# DUF1491 domain minibinder: mutations at the Trp14 face

The target is a DUF1491 domain-containing protein from Alphaproteobacteria; the sequence below may be one domain of it.

Target sequence: MSLKAKMIVDIIRWSLERQGIQVYIEHKGDSDAGAIFIKHDKGGGLYDVYHRVNDNNIGKKIQFLKTFKEENLNIFFKKQTDIDGDLWLIEVVSKGFDLHSLFLKQDL

The site centers on a target helix that presents Met7, Ile11, Trp14, Ser15 and Arg18. Beside it lie the N-terminal loop (Met1 to Lys4), Leu102 and Lys105 on another helix, and the tail from Gln106 to Leu108. It is a greasy surface with charged residues around it, including Arg13, Glu17, Arg18 and Asp32.

The binder is a 69-residue minibinder that meets the site mainly through its second and third helices.

Starting binder sequence: SRDRERRFREAERIIDEIEKAASKDDPRFRKILSALREELKERRKGEDGARSLASIFSLRRFLIRAIAQ

In the starting model, the binder's Phe29, Ile32, Leu59, Phe62 and Ile67 covered much of the greasy surface. Asp26, Arg28 and Arg43 added polar contacts. Structures and binding outcomes alike are computed here; they are plausible, but nobody has measured them.

Each candidate below was built on the best design so far and compared with it.

## F62V

Phe62, on the binder's third helix, sat among the target's Ile11, Ser15, Leu102, Gln106 and Leu108. This mutation swapped its aromatic ring for valine's much smaller side chain.

The candidate came out far behind in the prediction and was dropped. The model no longer gave a trustworthy placement of the binder, so there are no new contacts to read. Valine is probably too small to fill the space that phenylalanine occupied.

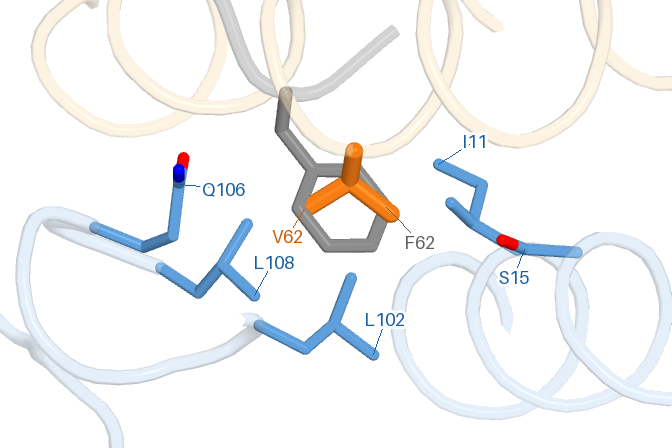
F62V, with the old side chain in gray, the new one in orange, and the target's Ile11, Ser15, Leu102, Gln106 and Leu108 in blue. Throughout, dashed lines are the polar contacts of just the one model drawn; the text goes by what most predictions agree on, which may be fewer bonds.

## D26F

Asp26 lies in the loop before the binder's second helix, where it hydrogen-bonded to the target's Trp14. The mutation put a large, uncharged aromatic residue there.

In the prediction this candidate, too, came out far behind, and Asp26 stayed. Again the binder had no reliable placement. A likely reason is that phenylalanine's side chain cannot make the hydrogen bond that aspartate made.

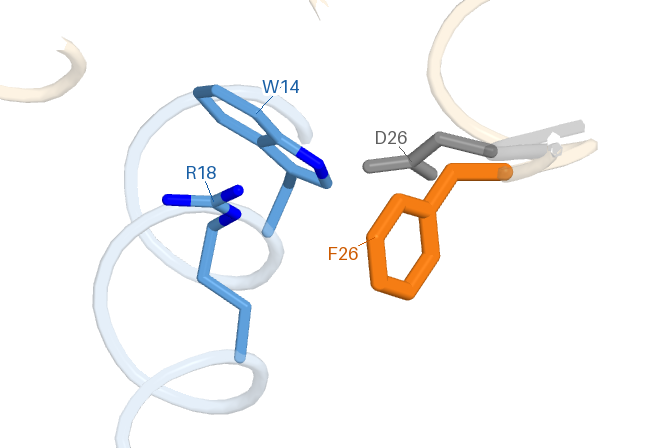
D26F, laid onto the earlier design's pose, with the target's Trp14 and Arg18.

## E39N + R51E

Glu39, on the second helix, lay against the target's Met7. Arg51, at the start of the third helix, had no lasting contact with the target. The first mutation removed a negative charge, and the second replaced a positive charge with a negative one.

The pair came out ahead in the prediction and became the best design so far. Asn39 still touched Met7, and Glu51 only grazed the target's Met1. Contacts this similar do not explain the gain, nor do they show which mutation brought it.

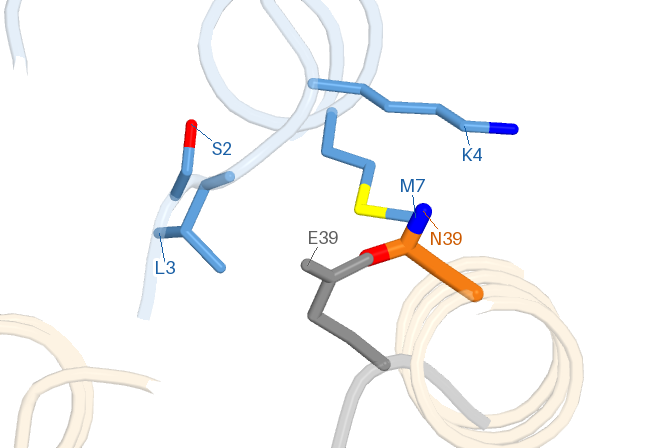
E39N, with the target's Ser2, Leu3, Lys4 and Met7.

## L59I

Leu59, in the middle of the third helix, touched the target's Leu3 and Ile11. Isoleucine is the same size and just as greasy, but it branches closer to the backbone.

This candidate came out ahead in the prediction, and Ile59 was carried forward. It met the same two target residues. The change of shape may have suited them, though the contacts alone do not say why.

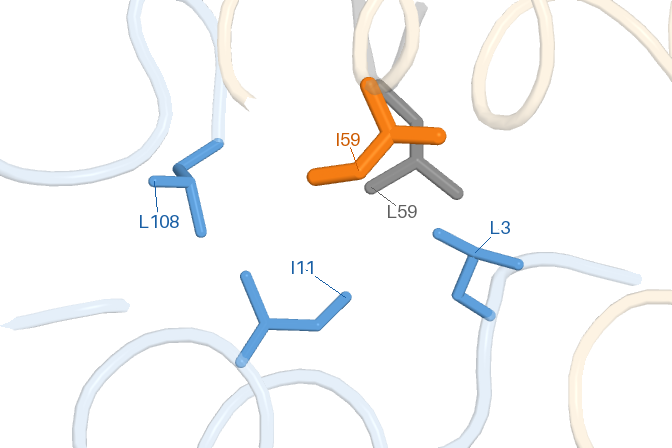
L59I, with the target's Leu3, Ile11 and Leu108.

## S52V

Ser52, near the start of the third helix, made only slight contact with the target's Met1. The mutation exchanged a small polar side chain for a greasy one.

The prediction put the candidate ahead, and it became the best design so far. Val52 now lay against the target's Leu3, a natural match of greasy surfaces. Nearby, the binder's Asn39 moved from Met7 to Leu3 and Lys4, and Arg43 gained a salt bridge with the target's Asp32. Ile67 lost its contact with Trp14.

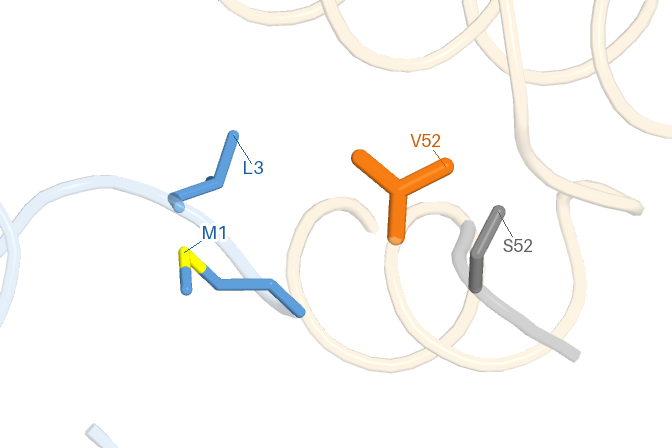
S52V, with the target's Met1 and Leu3.

## R65K

Arg65, on the third helix, brushed the target's Gln106. Lysine keeps the positive charge on a differently shaped side chain.

The two came out level in the prediction, so Arg65 stayed. Lys65 made the same light contact, which fits a position where little depends on the choice between these two residues.

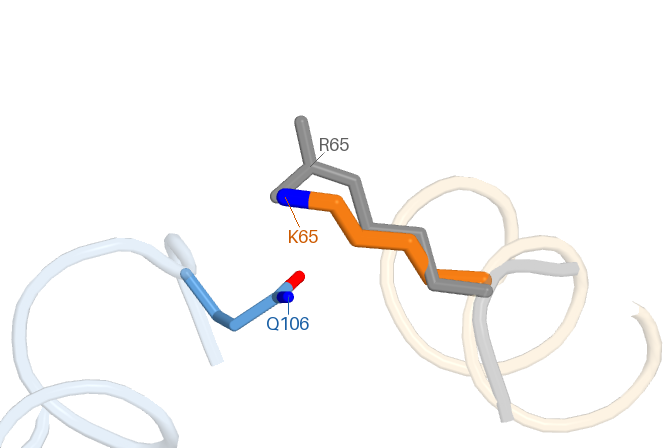
R65K, with the target's Gln106.

## E47Y + A66M

Glu47, in the loop between the second and third helices, touched the target's Met1 and hydrogen-bonded to its backbone. Ala66, late in the third helix, touched Trp14, while its own backbone hydrogen-bonded to the target's Arg18. Both mutations brought in larger side chains.

Together they came out ahead in the prediction and were carried forward. Tyr47 kept contact with Met1 without the hydrogen bond. Met66 reached Trp14, Ser15 and Leu102, and the backbone bond to Arg18 survived. The added greasy contact probably helped, but the two mutations were not separated. Some contacts elsewhere were lost, including the hydrogen bond from the binder's Gln69 to Gln19.

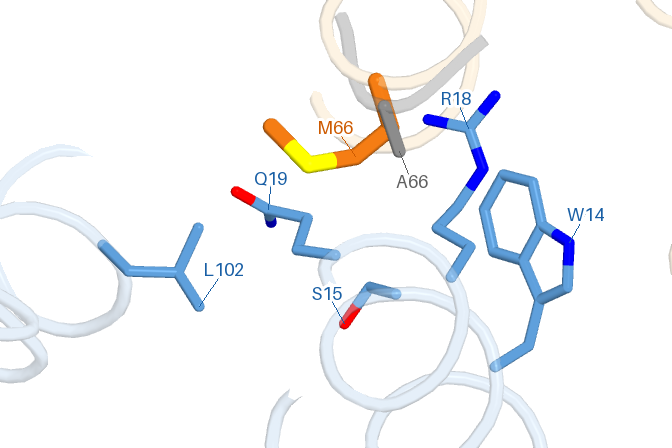
A66M, with the target's Trp14, Ser15, Arg18, Gln19 and Leu102.

## R28Q + F29L

These neighbors open the second helix. Arg28 lay against the target's Trp14 and formed a salt bridge with Glu17; Phe29 also touched Trp14. The mutations removed the charge at one position and the aromatic ring at the other.

The pair came out level with the best design so far, which therefore stayed as it was. Gln28 and Leu29 both still touched Trp14, but the salt bridge to Glu17 was gone, as expected for an uncharged side chain. This result alone could not show whether one mutation was offsetting the other.

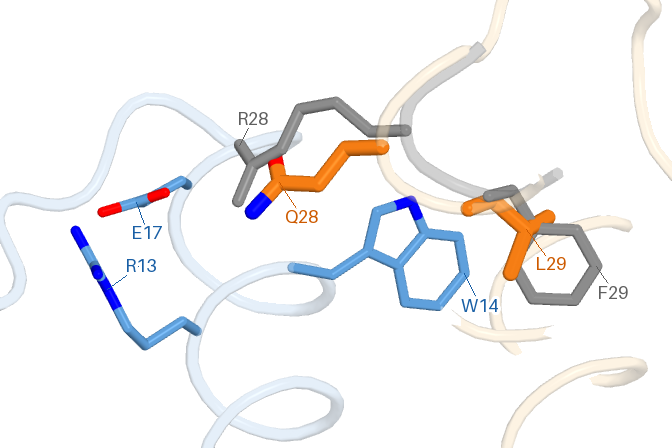
R28Q + F29L, with the target's Arg13, Trp14 and Glu17.

## F29L

Here the second half of that pair was tried alone, with Arg28 left in place. Phe29 touched Trp14, and leucine offered a smaller, non-aromatic side chain.

On its own, the mutation came out ahead in the prediction, and Leu29 was carried forward. It still met Trp14, while the binder's Ile32 shifted from Met7 to Asp10. The contacts do not clearly explain the gain. Set beside the previous candidate, though, the result suggests that R28Q had cancelled it, probably through the lost salt bridge.

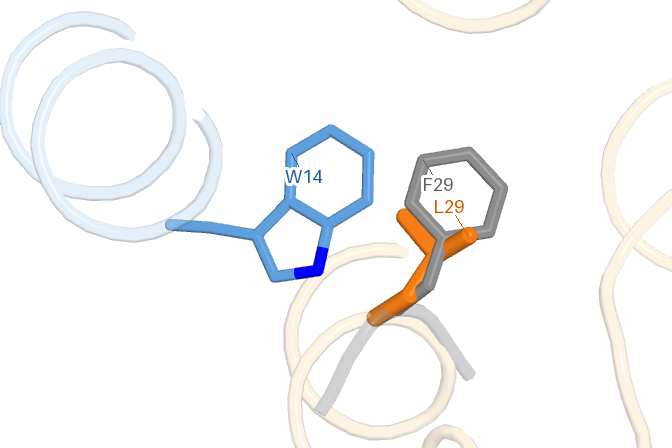
F29L, with the target's Trp14.

## L36Y

Leu36, midway along the second helix, lay against the target's Met7. Tyrosine is bulkier and carries a polar hydroxyl group.

The candidate came out far behind in the prediction, and Leu36 stayed. Tyr36 touched Leu3 instead of Met7. Nearby, Ala35 lost Met7, and Asn39 lost both Leu3 and its hydrogen bond to the backbone of Lys4. The larger side chain probably disturbed this close-fitting patch.

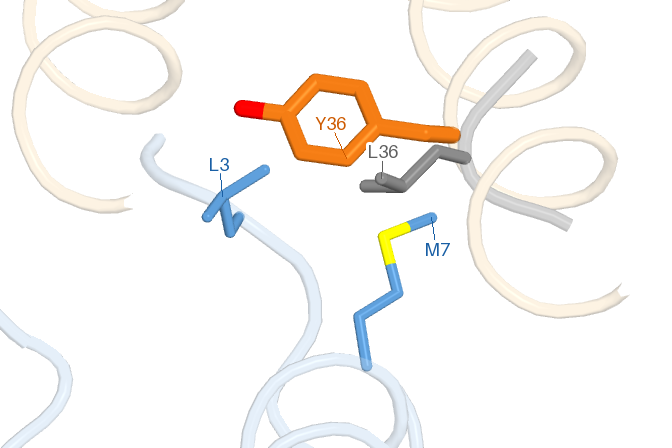
L36Y, with the target's Leu3 and Met7.

## R61A + L63F

Both residues are on the third helix. Arg61 formed a salt bridge with the target's Asp107, and Leu63 touched Trp14. The mutations removed the charged side chain and put an aromatic ring in place of leucine.

The prediction placed the pair far behind, and neither was kept. Phe63 gained Ile11 alongside Trp14, but Ala61 touched nothing on the target, and Ile59 lost Ile11. Losing the salt bridge is one likely cause; the bulkier residue at 63 may be another.

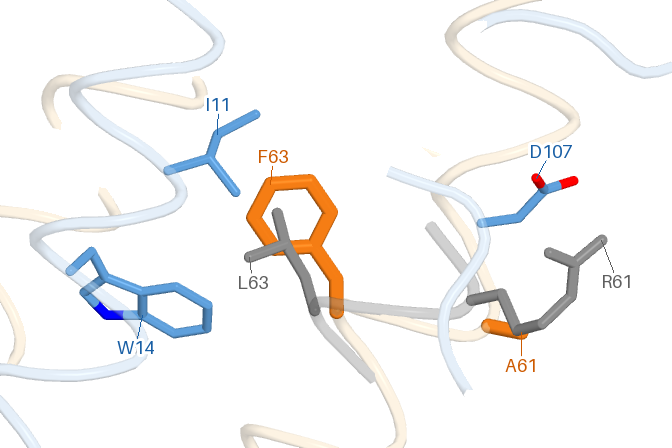
R61A + L63F, with the target's Ile11, Trp14 and Asp107.

## E51H + V52W + M66V

By now Glu51 touched Met1 and Ser2 and hydrogen-bonded to the backbone of both. Val52 lay against Leu3, and Met66 covered Trp14, Ser15 and Leu102. This candidate changed all three at once.

It came out far behind in the prediction, leaving the best design so far unchanged. His51 merely grazed Met1 and Asn56, Trp52 still touched Leu3, and Val66 lost Leu102. The loss of Glu51's hydrogen bonds may have hurt, but the blame cannot be divided among the three.

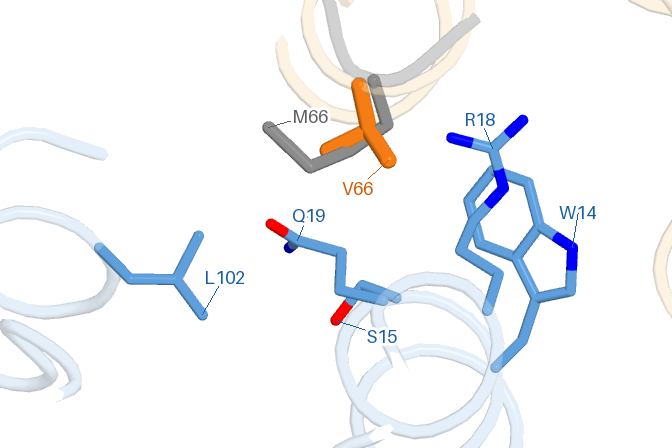
M66V, with the target's Trp14, Ser15, Arg18, Gln19 and Leu102.

## K31D + L36V + L63I

Lys31 had no lasting contact with the target. Leu36 touched Met7, and Leu63 touched Trp14. The first mutation reversed a charge, while the other two kept greasy side chains but changed their shape.

The trio came out ahead in the prediction and became the best design so far. Asp31 still touched nothing, Val36 met both Leu3 and Met7, and Ile63 met both Ile11 and Trp14. The wider greasy contact is a plausible reason, though no single mutation can be credited.

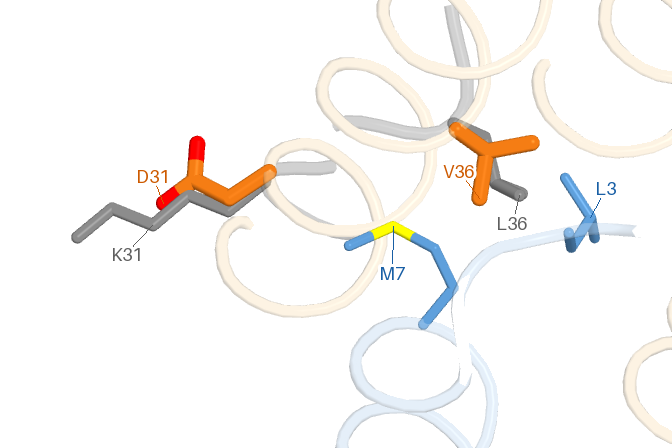
L36V, from the candidate that also carried K31D, with the target's Leu3 and Met7.

## D26E

Asp26 still held its hydrogen bond to Trp14. Glutamate keeps the negative charge on a longer side chain.

The candidate came out level in the prediction, so Asp26 stayed. Glu26 kept the hydrogen bond, lay against Trp14 and added a salt bridge with the target's Arg18. Arg28, meanwhile, lost some of its contact with Glu17, which may have offset the gain.

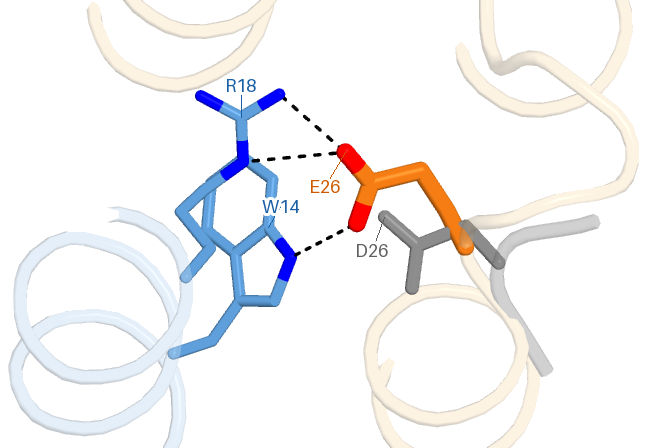
D26E, with the target's Trp14 and Arg18.

## Y47P

Tyr47, in the loop, lay against the target's Met1. Proline is smaller, rigid and has no aromatic ring.

This one came out behind in the prediction, and Tyr47 was retained. Pro47 only skimmed Met1, and Val52 lost its contact with Leu3. The smaller side chain probably covers too little of the target's N-terminus.

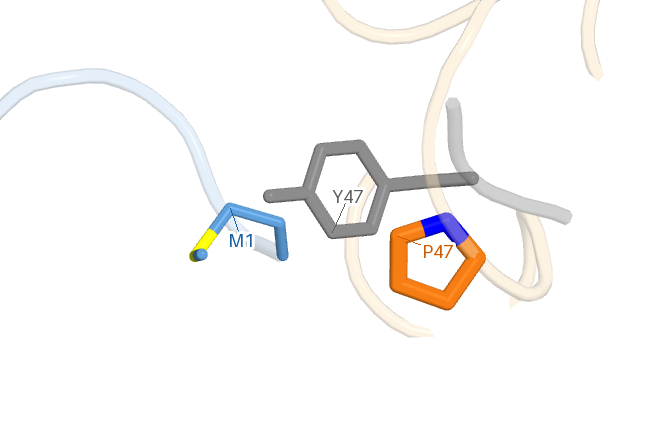
Y47P, with the target's Met1.

## S55I

Ser55, on the third helix, touched the target's Leu3. Isoleucine is larger and greasy, and Leu3 might seem to welcome it.

The candidate came out far behind in the prediction, and Ser55 stayed. Ile55 did reach Ser2 and Leu3, but Val52 lost Leu3 and Ile63 lost Ile11. The added bulk probably pushed better-placed neighbors out of contact.

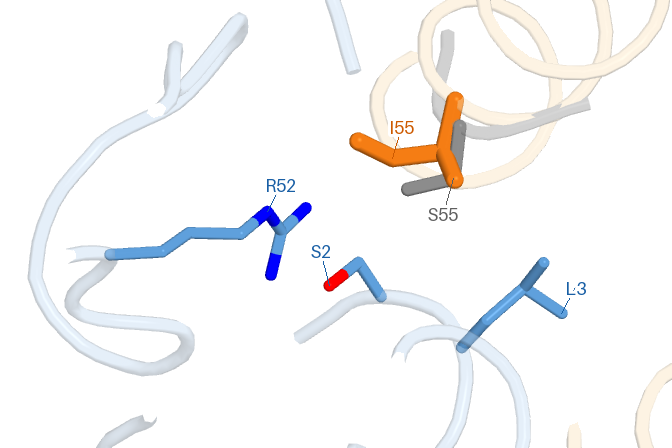
S55I, with the target's Ser2, Leu3 and Arg52.

## R28Y + E51I + Q69R

Arg28 touched Trp14 and held its salt bridge with Glu17, despite lying close to the like-charged Arg13. Glu51 hydrogen-bonded to the backbone of Met1, and Gln69 brushed Gln19. The mutations removed two charges and added one at the end of the chain.

Together they came out behind in the prediction and were not kept. Tyr28 met Arg13 and Trp14, Ile51 touched Met1, Ser2 and Asn56, and Arg69 made only light contact. Losing the salt bridge and the hydrogen bond probably cost more than the new contacts returned, but the shares are unknown.

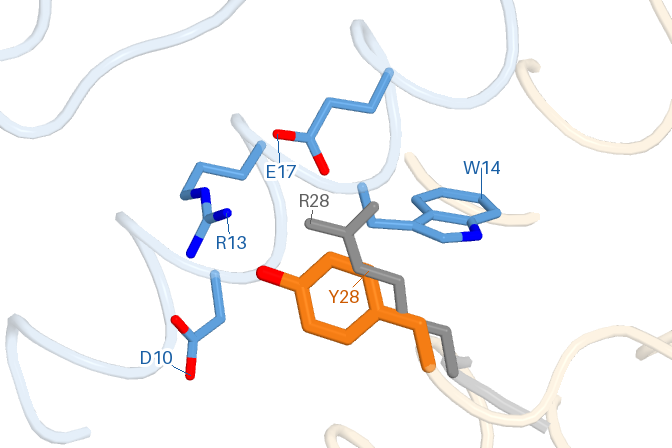
R28Y, with the target's Asp10, Arg13, Trp14 and Glu17.

## I67L

Ile67, near the end of the third helix, lay against Trp14. Leucine is equally greasy and the same size.

The two came out level in the prediction, and Ile67 stayed. Leu67 made the same contact, so either shape seems to serve.

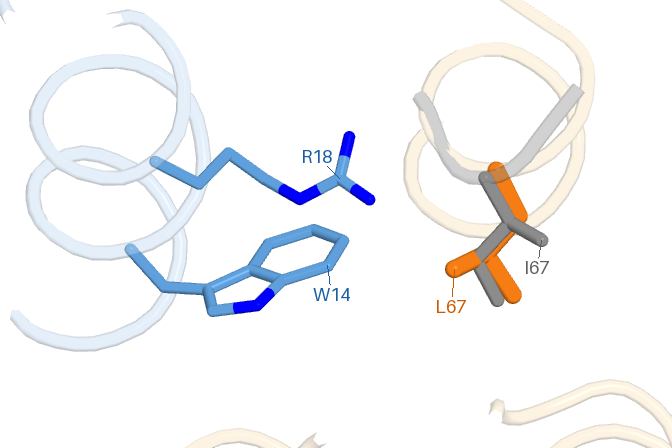
I67L, with the target's Trp14 and Arg18.

## The overall best design

The overall best was the candidate that introduced K31D + L36V + L63I, on top of the mutations carried forward before it. It came out far ahead of the starting design in the prediction.

Best binder sequence: SRDRERRFREAERIIDEIEKAASKDDPRLRDILSAVRENLKERRKGYDGAEVLASIFSIRRFIIRMIAQ

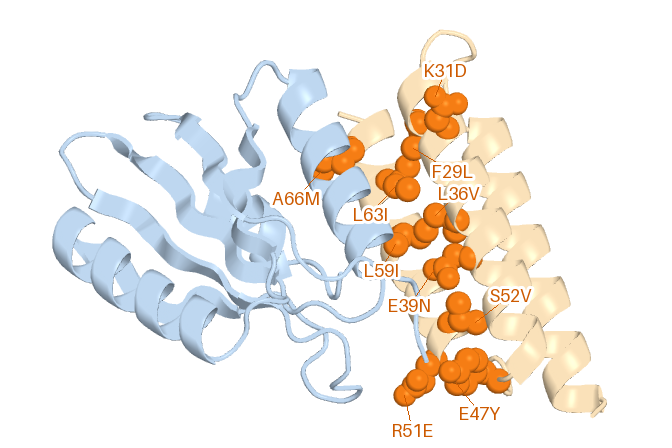
The whole complex, with the target in pale blue, the binder in pale orange, and the side chains that differ from the start as orange spheres.

## What this target wants from a binder

The predictions favor a greasy core over the target's Ile11, Trp14 and Leu102, with its edges held by charge and hydrogen bonds. Phe62 anchors that core, and valine was far too little there. Leucine beat phenylalanine at 29, and isoleucine beat leucine at 59. At 67, isoleucine and leucine were equal. Isoleucine at 63 and methionine at 66 look favorable, but both arrived with other mutations.

Near the target's Leu3 and Met7, fit matters as much as greasiness. Valine improved on serine at 52, yet isoleucine at 55 did badly, so Ser55 is best left small. Position 36 suits a compact greasy residue and did not tolerate tyrosine. At 47, tyrosine was favored over proline against Met1.

Around the edges, position 26 wants a negative charge, from either aspartate or glutamate. Arg28 is worth keeping for its salt bridge with Glu17. Glu51, which reaches the backbone of Met1, and Arg61, which pairs with Asp107, also look useful, though each was replaced only alongside other mutations. At 65, arginine and lysine did equally well.

What to avoid is bulk in the close-fitting patch around Leu3 and Met7, and trading an established polar contact for a greasy one.